# Reading a designed interface on a heavy-metal-associated domain

The target is a heavy-metal-associated domain-containing protein from Arenibacter, and the binder is a 94-residue minibinder.

Target sequence: MWAVAKIQHLKTDADRLKIIRNLNRILDIRVVDVDVLEGKLFFRYKNSFAFEQAKRELYRIGYPMITYTRSGEPNESTDQSYWT

Starting binder sequence: QANGGLSSARFRRLLRRFKRFLKRLIKKLRKKMSPKALRKFARDANIMANDAESFEDQREILALLLNEYQGEGELNISREEYEEYMREHDEIGQ

The two are predicted to dock like this:
Amino acid sequence: MWAVAKIQHLKTDADRLKIIRNLNRILDIRVVDVDVLEGKLFFRYKNSFAFEQAKRELYRIGYPMITYTRSGEPNESTDQSYWT
Amino acid sequence: QANGGLSSARFRRLLRRFKRFLKRLIKKLRKKMSPKALRKFARDANIMANDAESFEDQREILALLLNEYQGEGELNISREEYEEYMREHDEIGQ
Repeated sequence: MWAVAKIQHLKTDADRLKIIRNLNRILDIRVVDVDVLEGKLFFRYKNSFAFEQAKRELYRIGYPMITYTRSGEPNESTDQSYWT
Repeated sequence: QANGGLSSARFRRLLRRFKRFLKRLIKKLRKKMSPKALRKFARDANIMANDAESFEDQREILALLLNEYQGEGELNISREEYEEYMREHDEIGQ
């Protein structure tokens, strides 16, 4: 399962490296990319528990998630996301 | 490097097929996104595609990016269009 999240205070390569180091310590989490220019984090997670651990860790180290989208959500998320 | 040589060849074919699909999709999305948003979408799709390990991974990446860009207001598609793009992707995996 993948997520993309907008990350507060993600501005520099030092921020990027800190996020990578701390998130890759979490079991069932793998960082895919950190886009400093857009302030976005792309990562994989195996389950909802791992996602919540990543969210808490980001908050703890000073880089809280502002918003996020998850691929592991069933049809409800997909239908809700693009219905107008 | 030579780890899973047969799996590596299958993976390269799978990745090539997905990238061809993405090129076709991007052409369709020209009318649904600004040029700036479309370039970001293409960049994100390529980065994530290189991390994909299966067809299901590619499907999840496609769904994620369509939902992300729709939710940010940078993509403007109907549910029917979304389902069509997902079906077209599923057919490529056959």

Every structure and every outcome described here is computed; no laboratory measurement of binding stands behind any of them.

## Helix 2 along the target's strands

What happens if the binder's R43 becomes tyrosine? R43 sits on helix 2, where its positive charge forms salt bridges with two acidic strand residues of the target, D33 and D35. The substitution is R43Y.

Result: predicted binding is reduced, so the starting design remains the baseline. Y43 only grazes the target's D33, and both salt bridges are gone. The likely reason is charge: tyrosine is neutral and cannot balance two aspartates as arginine does. Elsewhere, the binder's Q70 also loses its hydrogen bond to the backbone of the target's Y82.

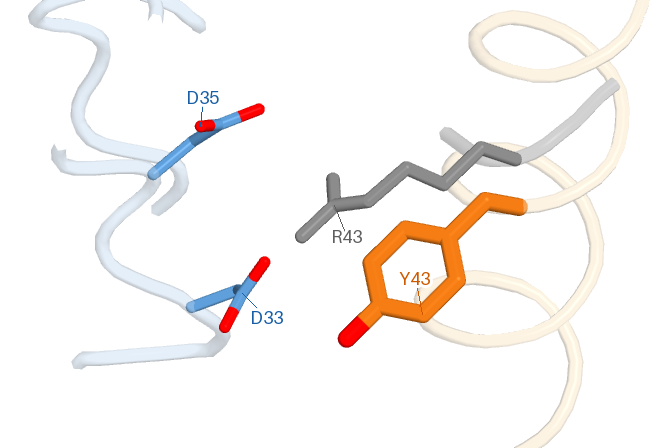
R43Y on the binder, with the old side chain in gray, the new one in orange and the target's D33 and D35 in blue. Dashes in these pictures mark polar contacts in a single prediction; only those that persist from model to model count as bonds in the text.

Does the shape of a nonpolar side chain matter a little further along helix 2? M48 rests against the target's W2 and F42. The variant M48L/S78T changes it to leucine and also alters S78, a loop residue with no lasting target contact.

Result: the variant outperforms the baseline in silico and becomes the new baseline. L48 still packs against the target's F42, while T78 lightly meets the target's W83 and T84. The binder's D51 loses a salt bridge with the target's R44, so the contacts do not account for the gain. Leucine at least keeps the nonpolar character that suits F42, but the two substitutions arrive together and neither can be credited alone.

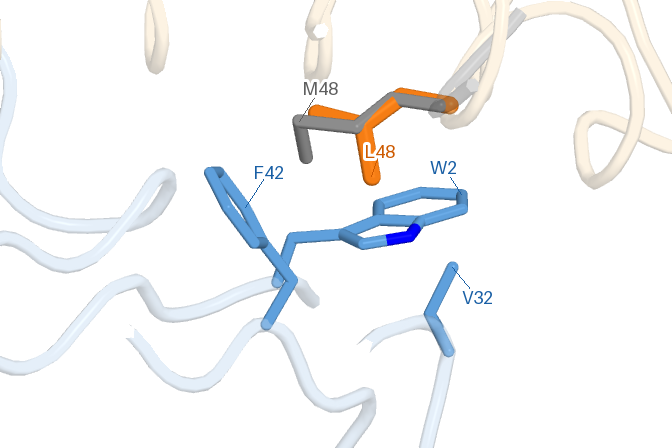
M48L on the binder, beside the target's W2, V32 and F42.

Can one positive side chain stand in for another at the start of this contact surface? The binder's K40, on helix 2, packs against the target's E38 and forms a salt bridge with it. The substitution is K40R.

Result: predicted binding is stronger, and R40 joins the baseline. R40 still packs against the target's E38, though the salt bridge is not seen in this model and the target's own K40, also positive, lies close by. The contacts therefore leave the improvement unexplained. What arginine does preserve is a positive charge beside an acidic residue.

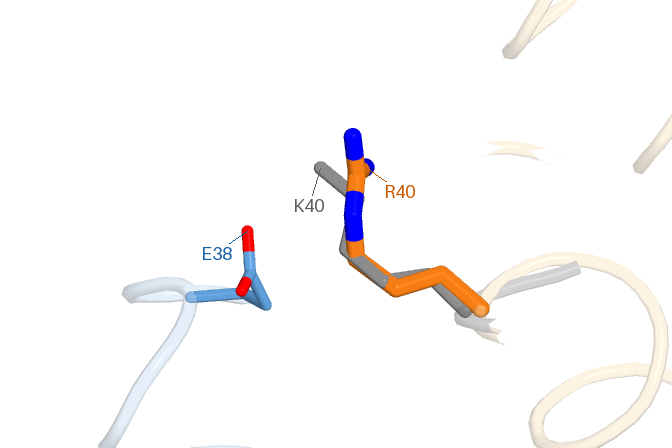
K40R on the binder, beside the target's E38.

## Around the target's W2

How much does the length of an acidic side chain matter on helix 3? The binder's E60 packs against the target's W2 and S71, and hydrogen-bonds to S71. The substitution E60N brings in a shorter, uncharged side chain.

Result: the variant underperforms in silico, and the baseline keeps E60. N60 still touches the target's S71, but the hydrogen bond and the packing on W2 disappear. Asparagine's smaller size probably leaves it short of one or both partners.

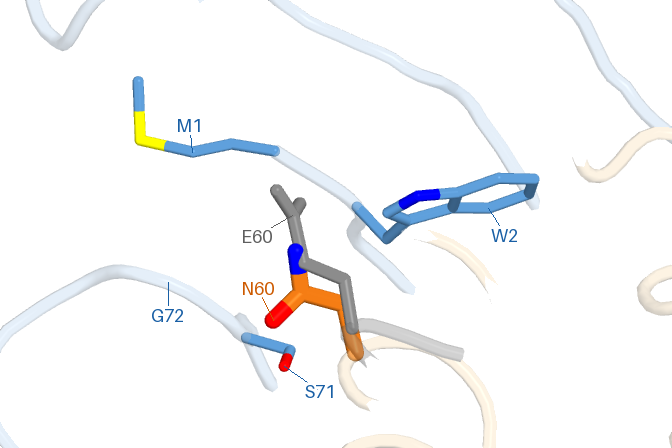
E60N on the binder, near the target's M1, W2, S71 and G72.

Is there room for a larger nonpolar residue in the loop between helices 2 and 3? The binder's A52 makes only slight contact with the target's W2. The substitution is A52M.

Result: it is expected to reduce affinity, and A52 stays in the baseline. M52 touches W2 no more firmly than alanine did. The binder's L48 gains packing on the target's V32, while the binder's R79 loses its packing on W83. Added bulk that earns no firm contact of its own may be a poor trade here.

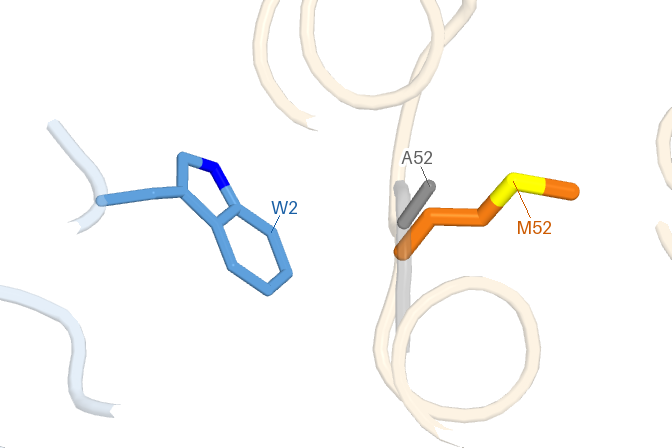
A52M on the binder, beside the target's W2.

What if two neighbors of W2 are cut back to alanine together? On helix 2, the binder's L48 packs on the target's W2 and F42. On helix 3, D57 packs on W2 and forms a salt bridge with the target's R44. The variant is L48A/D57A.

Result: predicted binding is much weaker, and the baseline is unchanged. The prediction no longer settles on a trustworthy placement, so there are no new contacts to interpret. Alanine offers less nonpolar surface than leucine and no charge in place of aspartate, which plausibly hurts on both counts, but the variant cannot say which loss weighs more.

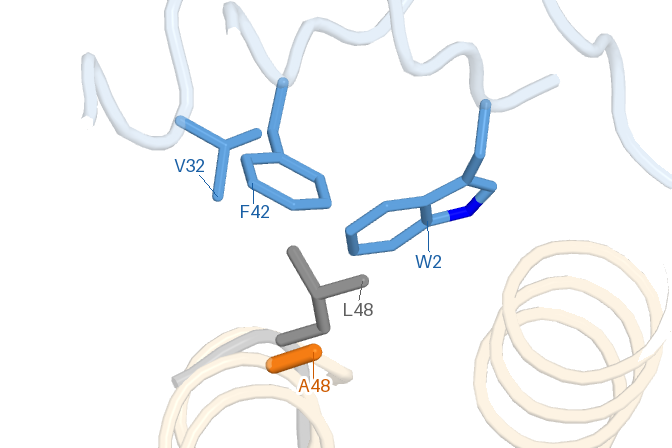
L48A on the binder, laid onto the earlier design's pose near the target's W2, V32 and F42.

## Charge and packing on helices 2 and 3

What does a reversed charge do at position 43? In the current baseline, the binder's R43 forms a salt bridge with the target's D35. The substitution is R43E.

Result: it is predicted to be strongly harmful, and R43 is retained. E43 makes no lasting contact with the target, although the binder's Q70 now packs against the target's Y82. A negative side chain would be expected to repel the acidic D33 and D35, which fits a larger drop than the one seen with neutral tyrosine.

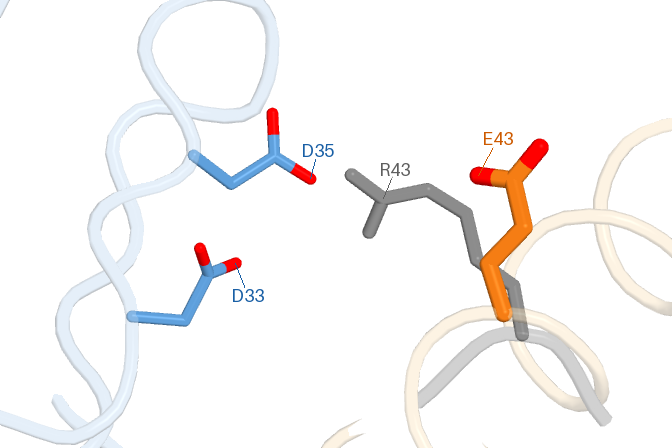
R43E on the binder, beside the target's D33 and D35.

Can a charge be removed on helix 2 while an aromatic ring enters helix 3? The binder's D51 forms a salt bridge with the target's R30 and packs on V32. L64 lies against the target's W2, A3, V4, T69, R70 and S71. The variant is D51N/L64F.

Result: predicted binding is greatly reduced, and the baseline stands. No reliable placement emerges, so the new side chains' contacts cannot be read. Losing the negative charge opposite R30 and adding bulk at position 64 are both plausible causes, and this pair does not separate them.

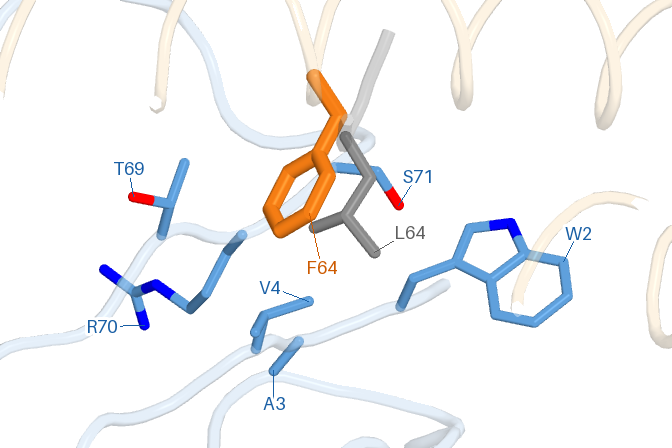
L64F on the binder, near the target's W2, A3, V4, T69, R70 and S71.

## The end near the target's W83

Do two polar residues beside W83 need to stay as they are? The binder's Q70, on helix 3, and R79, on helix 4, both pack against this target tryptophan. The variant Q70E/R79I makes one acidic and the other nonpolar.

Result: predicted binding is essentially unchanged, and the baseline is kept. Neither new side chain holds a lasting contact, and the whole binder shifts. The binder's D44 and Y69 now reach the target's K40, by a salt bridge and a hydrogen bond, and I47 packs on F42. In exchange, E68 leaves V4, E72 loses its salt bridge with K40, and I77 leaves W83. These gains and losses may roughly offset each other.

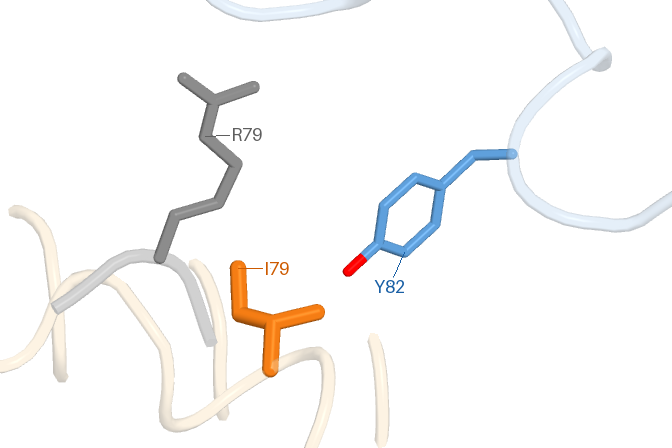
R79I on the binder, with the old binder laid onto the new pose near the target's Y82.

## Helix 3, the central contact

Would an aromatic ring serve better against W2? The binder's I61, on helix 3, packs on that target residue. The substitution is I61F.

Result: the variant underperforms by a wide margin in silico, and I61 remains. F61 still packs on W2, but its neighbor E60 loses both W2 and its hydrogen bond to S71. The binder's E53 trades a salt bridge with R44 for one with R30, and Q70 gains packing on Y82 and a hydrogen bond to its backbone. Phenylalanine is larger than isoleucine and may crowd E60 out.

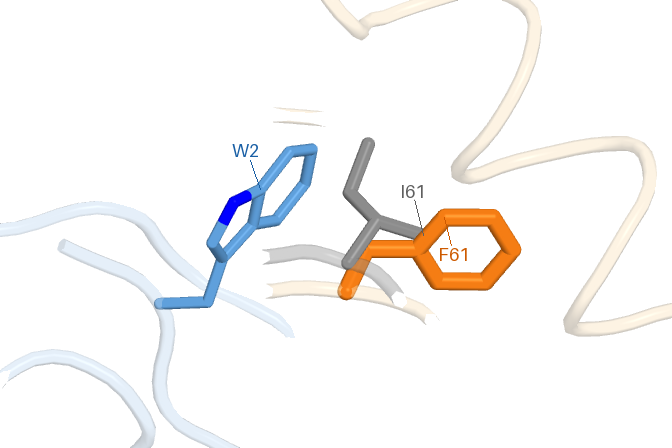
I61F on the binder, beside the target's W2.

Can the binder's L64 carry a positive charge instead? On helix 3, it packs against the target's W2, A3, V4, T69, R70 and S71. The substitution is L64K.

Result: it is expected to reduce affinity strongly, and leucine stays. K64 keeps only W2, and the pose moves. The binder's D57 and E60 leave W2, and E60 also loses its hydrogen bond to S71; new contacts from D44 to K40, I47 to F42 and L48 to V4 do not compensate. A charged side chain is probably a poor replacement for leucine against nonpolar W2 and V4.

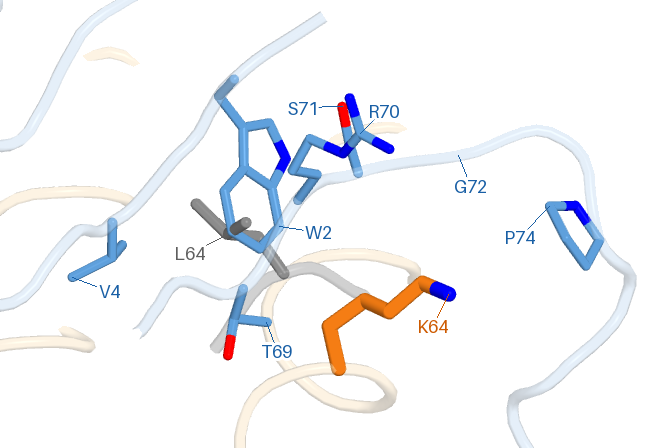
L64K on the binder, near the target's W2, V4, T69, R70, S71, G72 and P74.

What follows from altering helix 3 at two more places? The binder's L65 only brushes the target's F42, and Q70 packs on W83. The variant is L65Y/Q70D.

Result: predicted binding is far weaker, and the baseline does not move. The binder's placement becomes unreliable, leaving no contacts to explain the loss. Tyrosine is bulkier and more polar than leucine, so L65Y may be disruptive, but Q70D has not been tested apart from it.

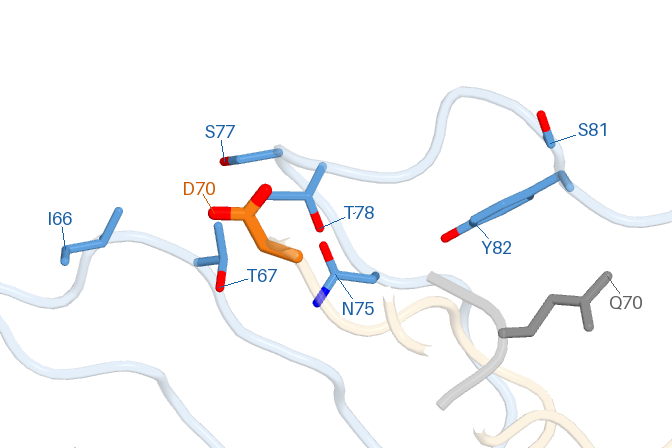
Q70D on the binder, laid onto the earlier design's pose near the target's I66, T67, N75, S77, T78, S81 and Y82.

## Returning to D33 and D35

Does it matter how a nonpolar side chain branches beside D33? The binder's I47, on helix 2, packs against this target residue. The substitution is I47L.

Result: predicted binding is reduced, and I47 is kept. L47 packs on D33 just as isoleucine did, so the contacts do not explain the drop. The two residues are equally nonpolar and differ in shape, which may be what counts.

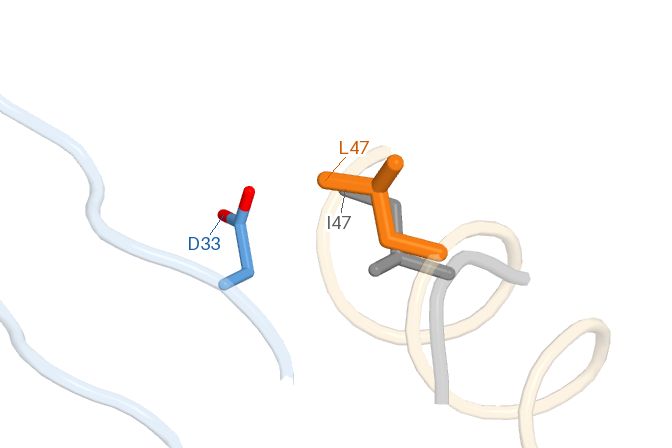
I47L on the binder, beside the target's D33.

Could a repulsive contact be turned into an attractive one? The binder's D44, on helix 2, packs on the target's F42 but sits near D35, a like charge. I47 packs on D33. The variant is D44K/I47H.

Result: the variant is predicted to be harmful, and the baseline holds. K44 does form salt bridges with the target's D33 and D35 and still packs on F42, while H47 still packs on D33. However, the binder's R43 loses its salt bridge with D35. K44 may be competing with R43 for the same acidic partners, although I47H could also contribute.

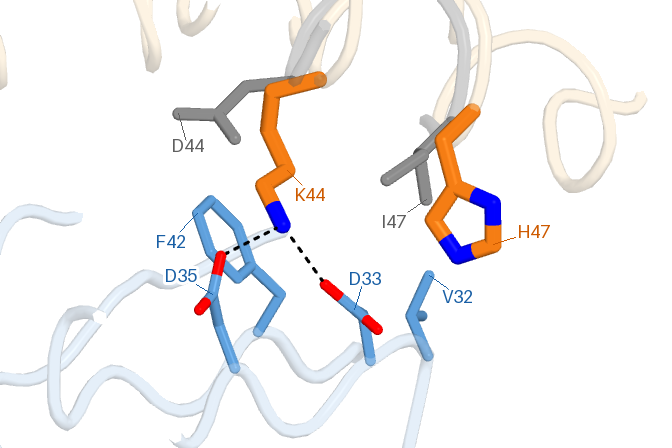
D44K and I47H on the binder, near the target's V32, D33, D35 and F42.

## Leucine 64 and its surroundings

What does phenylalanine do at position 64 with D51 left in place? The binder's L64 still has its broad set of contacts, from the target's W2, A3 and V4 to T69, R70 and S71. The substitution is L64F alone.

Result: predicted binding falls sharply, and L64 remains in the baseline. F64 keeps V4, T69, R70 and S71 but loses W2 and A3. Salt bridges from the binder's E53 to R44 and E68 to K40 are lost as well. The larger ring probably fits less well, and this substitution needs no help from D51N to be damaging.

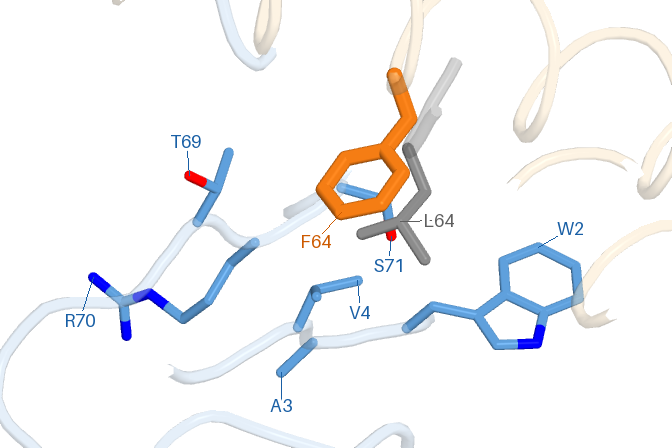
L64F on the binder, near the target's W2, A3, V4, T69, R70 and S71.

Can a glycine near the end of helix 3 accept a large side chain? The binder's G71 lies lightly against the target's Y82. The substitution is G71Y.

Result: it is predicted to be very harmful, and glycine stays. Y71 makes only a passing contact with the target's T67, though the neighboring Q70 gains packing on Y82. Glycine has no side chain beyond hydrogen, so a tyrosine here may simply demand space that the close approach does not offer.

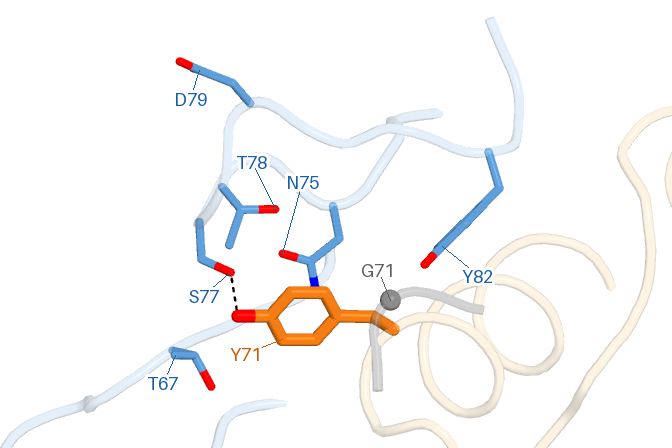
G71Y on the binder, near the target's T67, N75, S77, T78, D79 and Y82.

Is a nonpolar residue acceptable at position 79 when Q70 is untouched? The binder's R79, on helix 4, packs on the target's W83. The substitution is R79L.

Result: it is predicted to be harmless, with no real change in binding, and the baseline is retained. L79 has no durable contact, and the pose shifts. The binder's D44 gains a salt bridge with K40, I47 packs on F42 and E60 on M1, while E68 leaves V4, Q70 leaves W83 and E72 loses K40. Again, new contacts may balance lost ones.

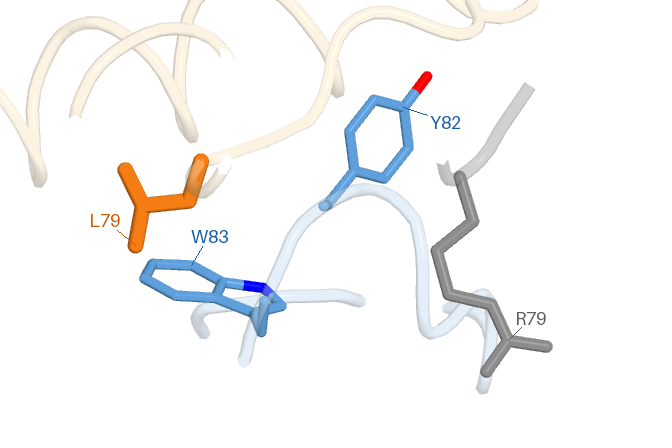
R79L on the binder, with the old binder laid onto the new pose near the target's Y82 and W83.

What if position 64 becomes small and polar while a tryptophan enters the nearby loop? The binder's L64 has its wide packing surface, and T78 just meets the target's W83. The variant is L64S/T78W.

Result: predicted binding is much reduced, and the baseline is unchanged. S64 touches only S71, W78 finds no lasting partner, and the pose shifts. The binder's R40 leaves E38, and E68 loses both V4 and K40. Serine is too small and polar to replace leucine's nonpolar surface, a likely cause, though T78W may add to the damage.

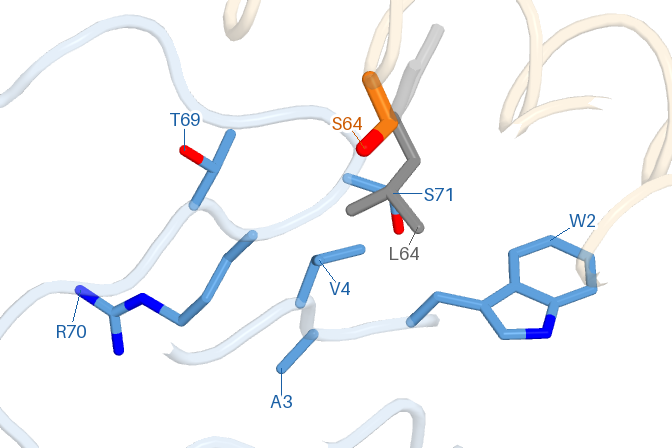
L64S on the binder, near the target's W2, A3, V4, T69, R70 and S71.

## Helix 4 beside W83

Does position 79 respond to a change that keeps its charge? The binder's R79 packs on the target's W83. The substitution is R79K.

Result: predicted binding is improved, and K79 enters the baseline. K79 itself has no lasting target contact, while the binder's L48 gains packing on the target's V32. Retaining a positive charge may help, since the nonpolar replacements bring no gain, but the contacts do not show how.

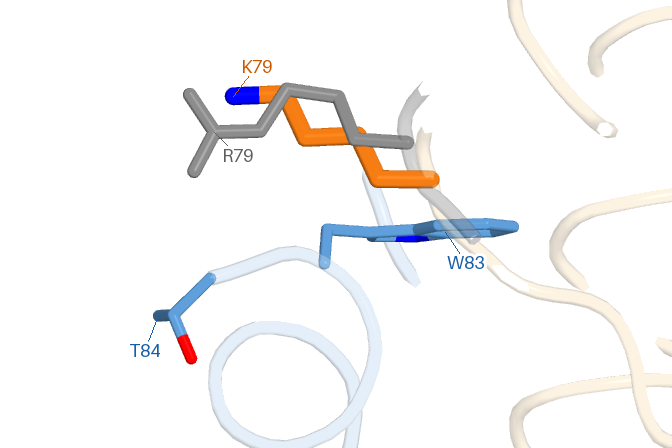
R79K on the binder, beside the target's W83 and T84.

## The final design

The best design overall carries K40R, M48L, S78T and R79K, and its predicted binding is far stronger than that of the starting design.

Final binder sequence: QANGGLSSARFRRLLRRFKRFLKRLIKKLRKKMSPKALRRFARDANILANDAESFEDQREILALLLNEYQGEGELNITKEEYEEYMREHDEIGQ

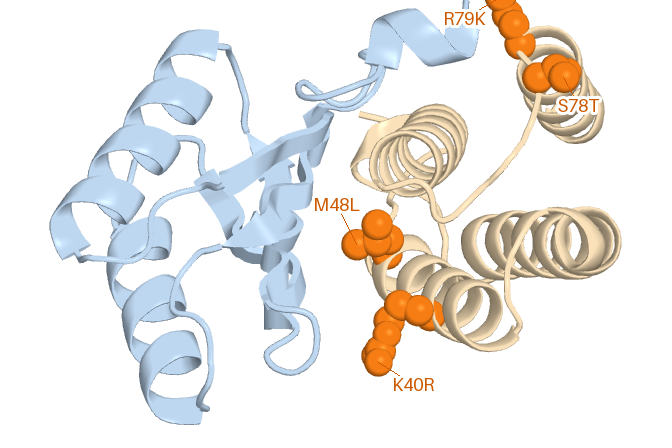
The whole final complex, with the target in pale blue, the binder in pale orange and the side chains that differ from the start as orange spheres.

## What this target wants from a binder

The predictions favor a nonpolar center framed by matched charges. At the center, the binder's L64 covers the target's W2, A3, V4 and T69 to S71. It should stay leucine: phenylalanine and lysine each fail alone, and serine fails alongside T78W. I61 suits W2 better than phenylalanine does, and I47 is preferred to leucine beside D33. Leucine at 48 is favored, though its gain came together with S78T.

Around that center, position 43 needs a positive side chain facing the target's D33 and D35; a neutral one is worse and a negative one worse still. Arginine is favored at position 40, near E38. E60 should keep its length and its acid group to hold W2 and S71. D51 and D57 face the target's positive R30 and R44, so keeping them acidic is sensible, though each was changed only alongside another residue.

Position 79 is tolerant: leucine is neutral, and lysine is favored. Q70E is also tolerated in combination with R79I.

What to avoid is bulk at A52 and G71, charge or an aromatic ring at position 64, and negative charge at position 43. Adding a positive charge at position 44 also looks unpromising, with the caveat that it was tried only with I47H. A new salt bridge is no guarantee of stronger predicted binding if it disturbs one already in place.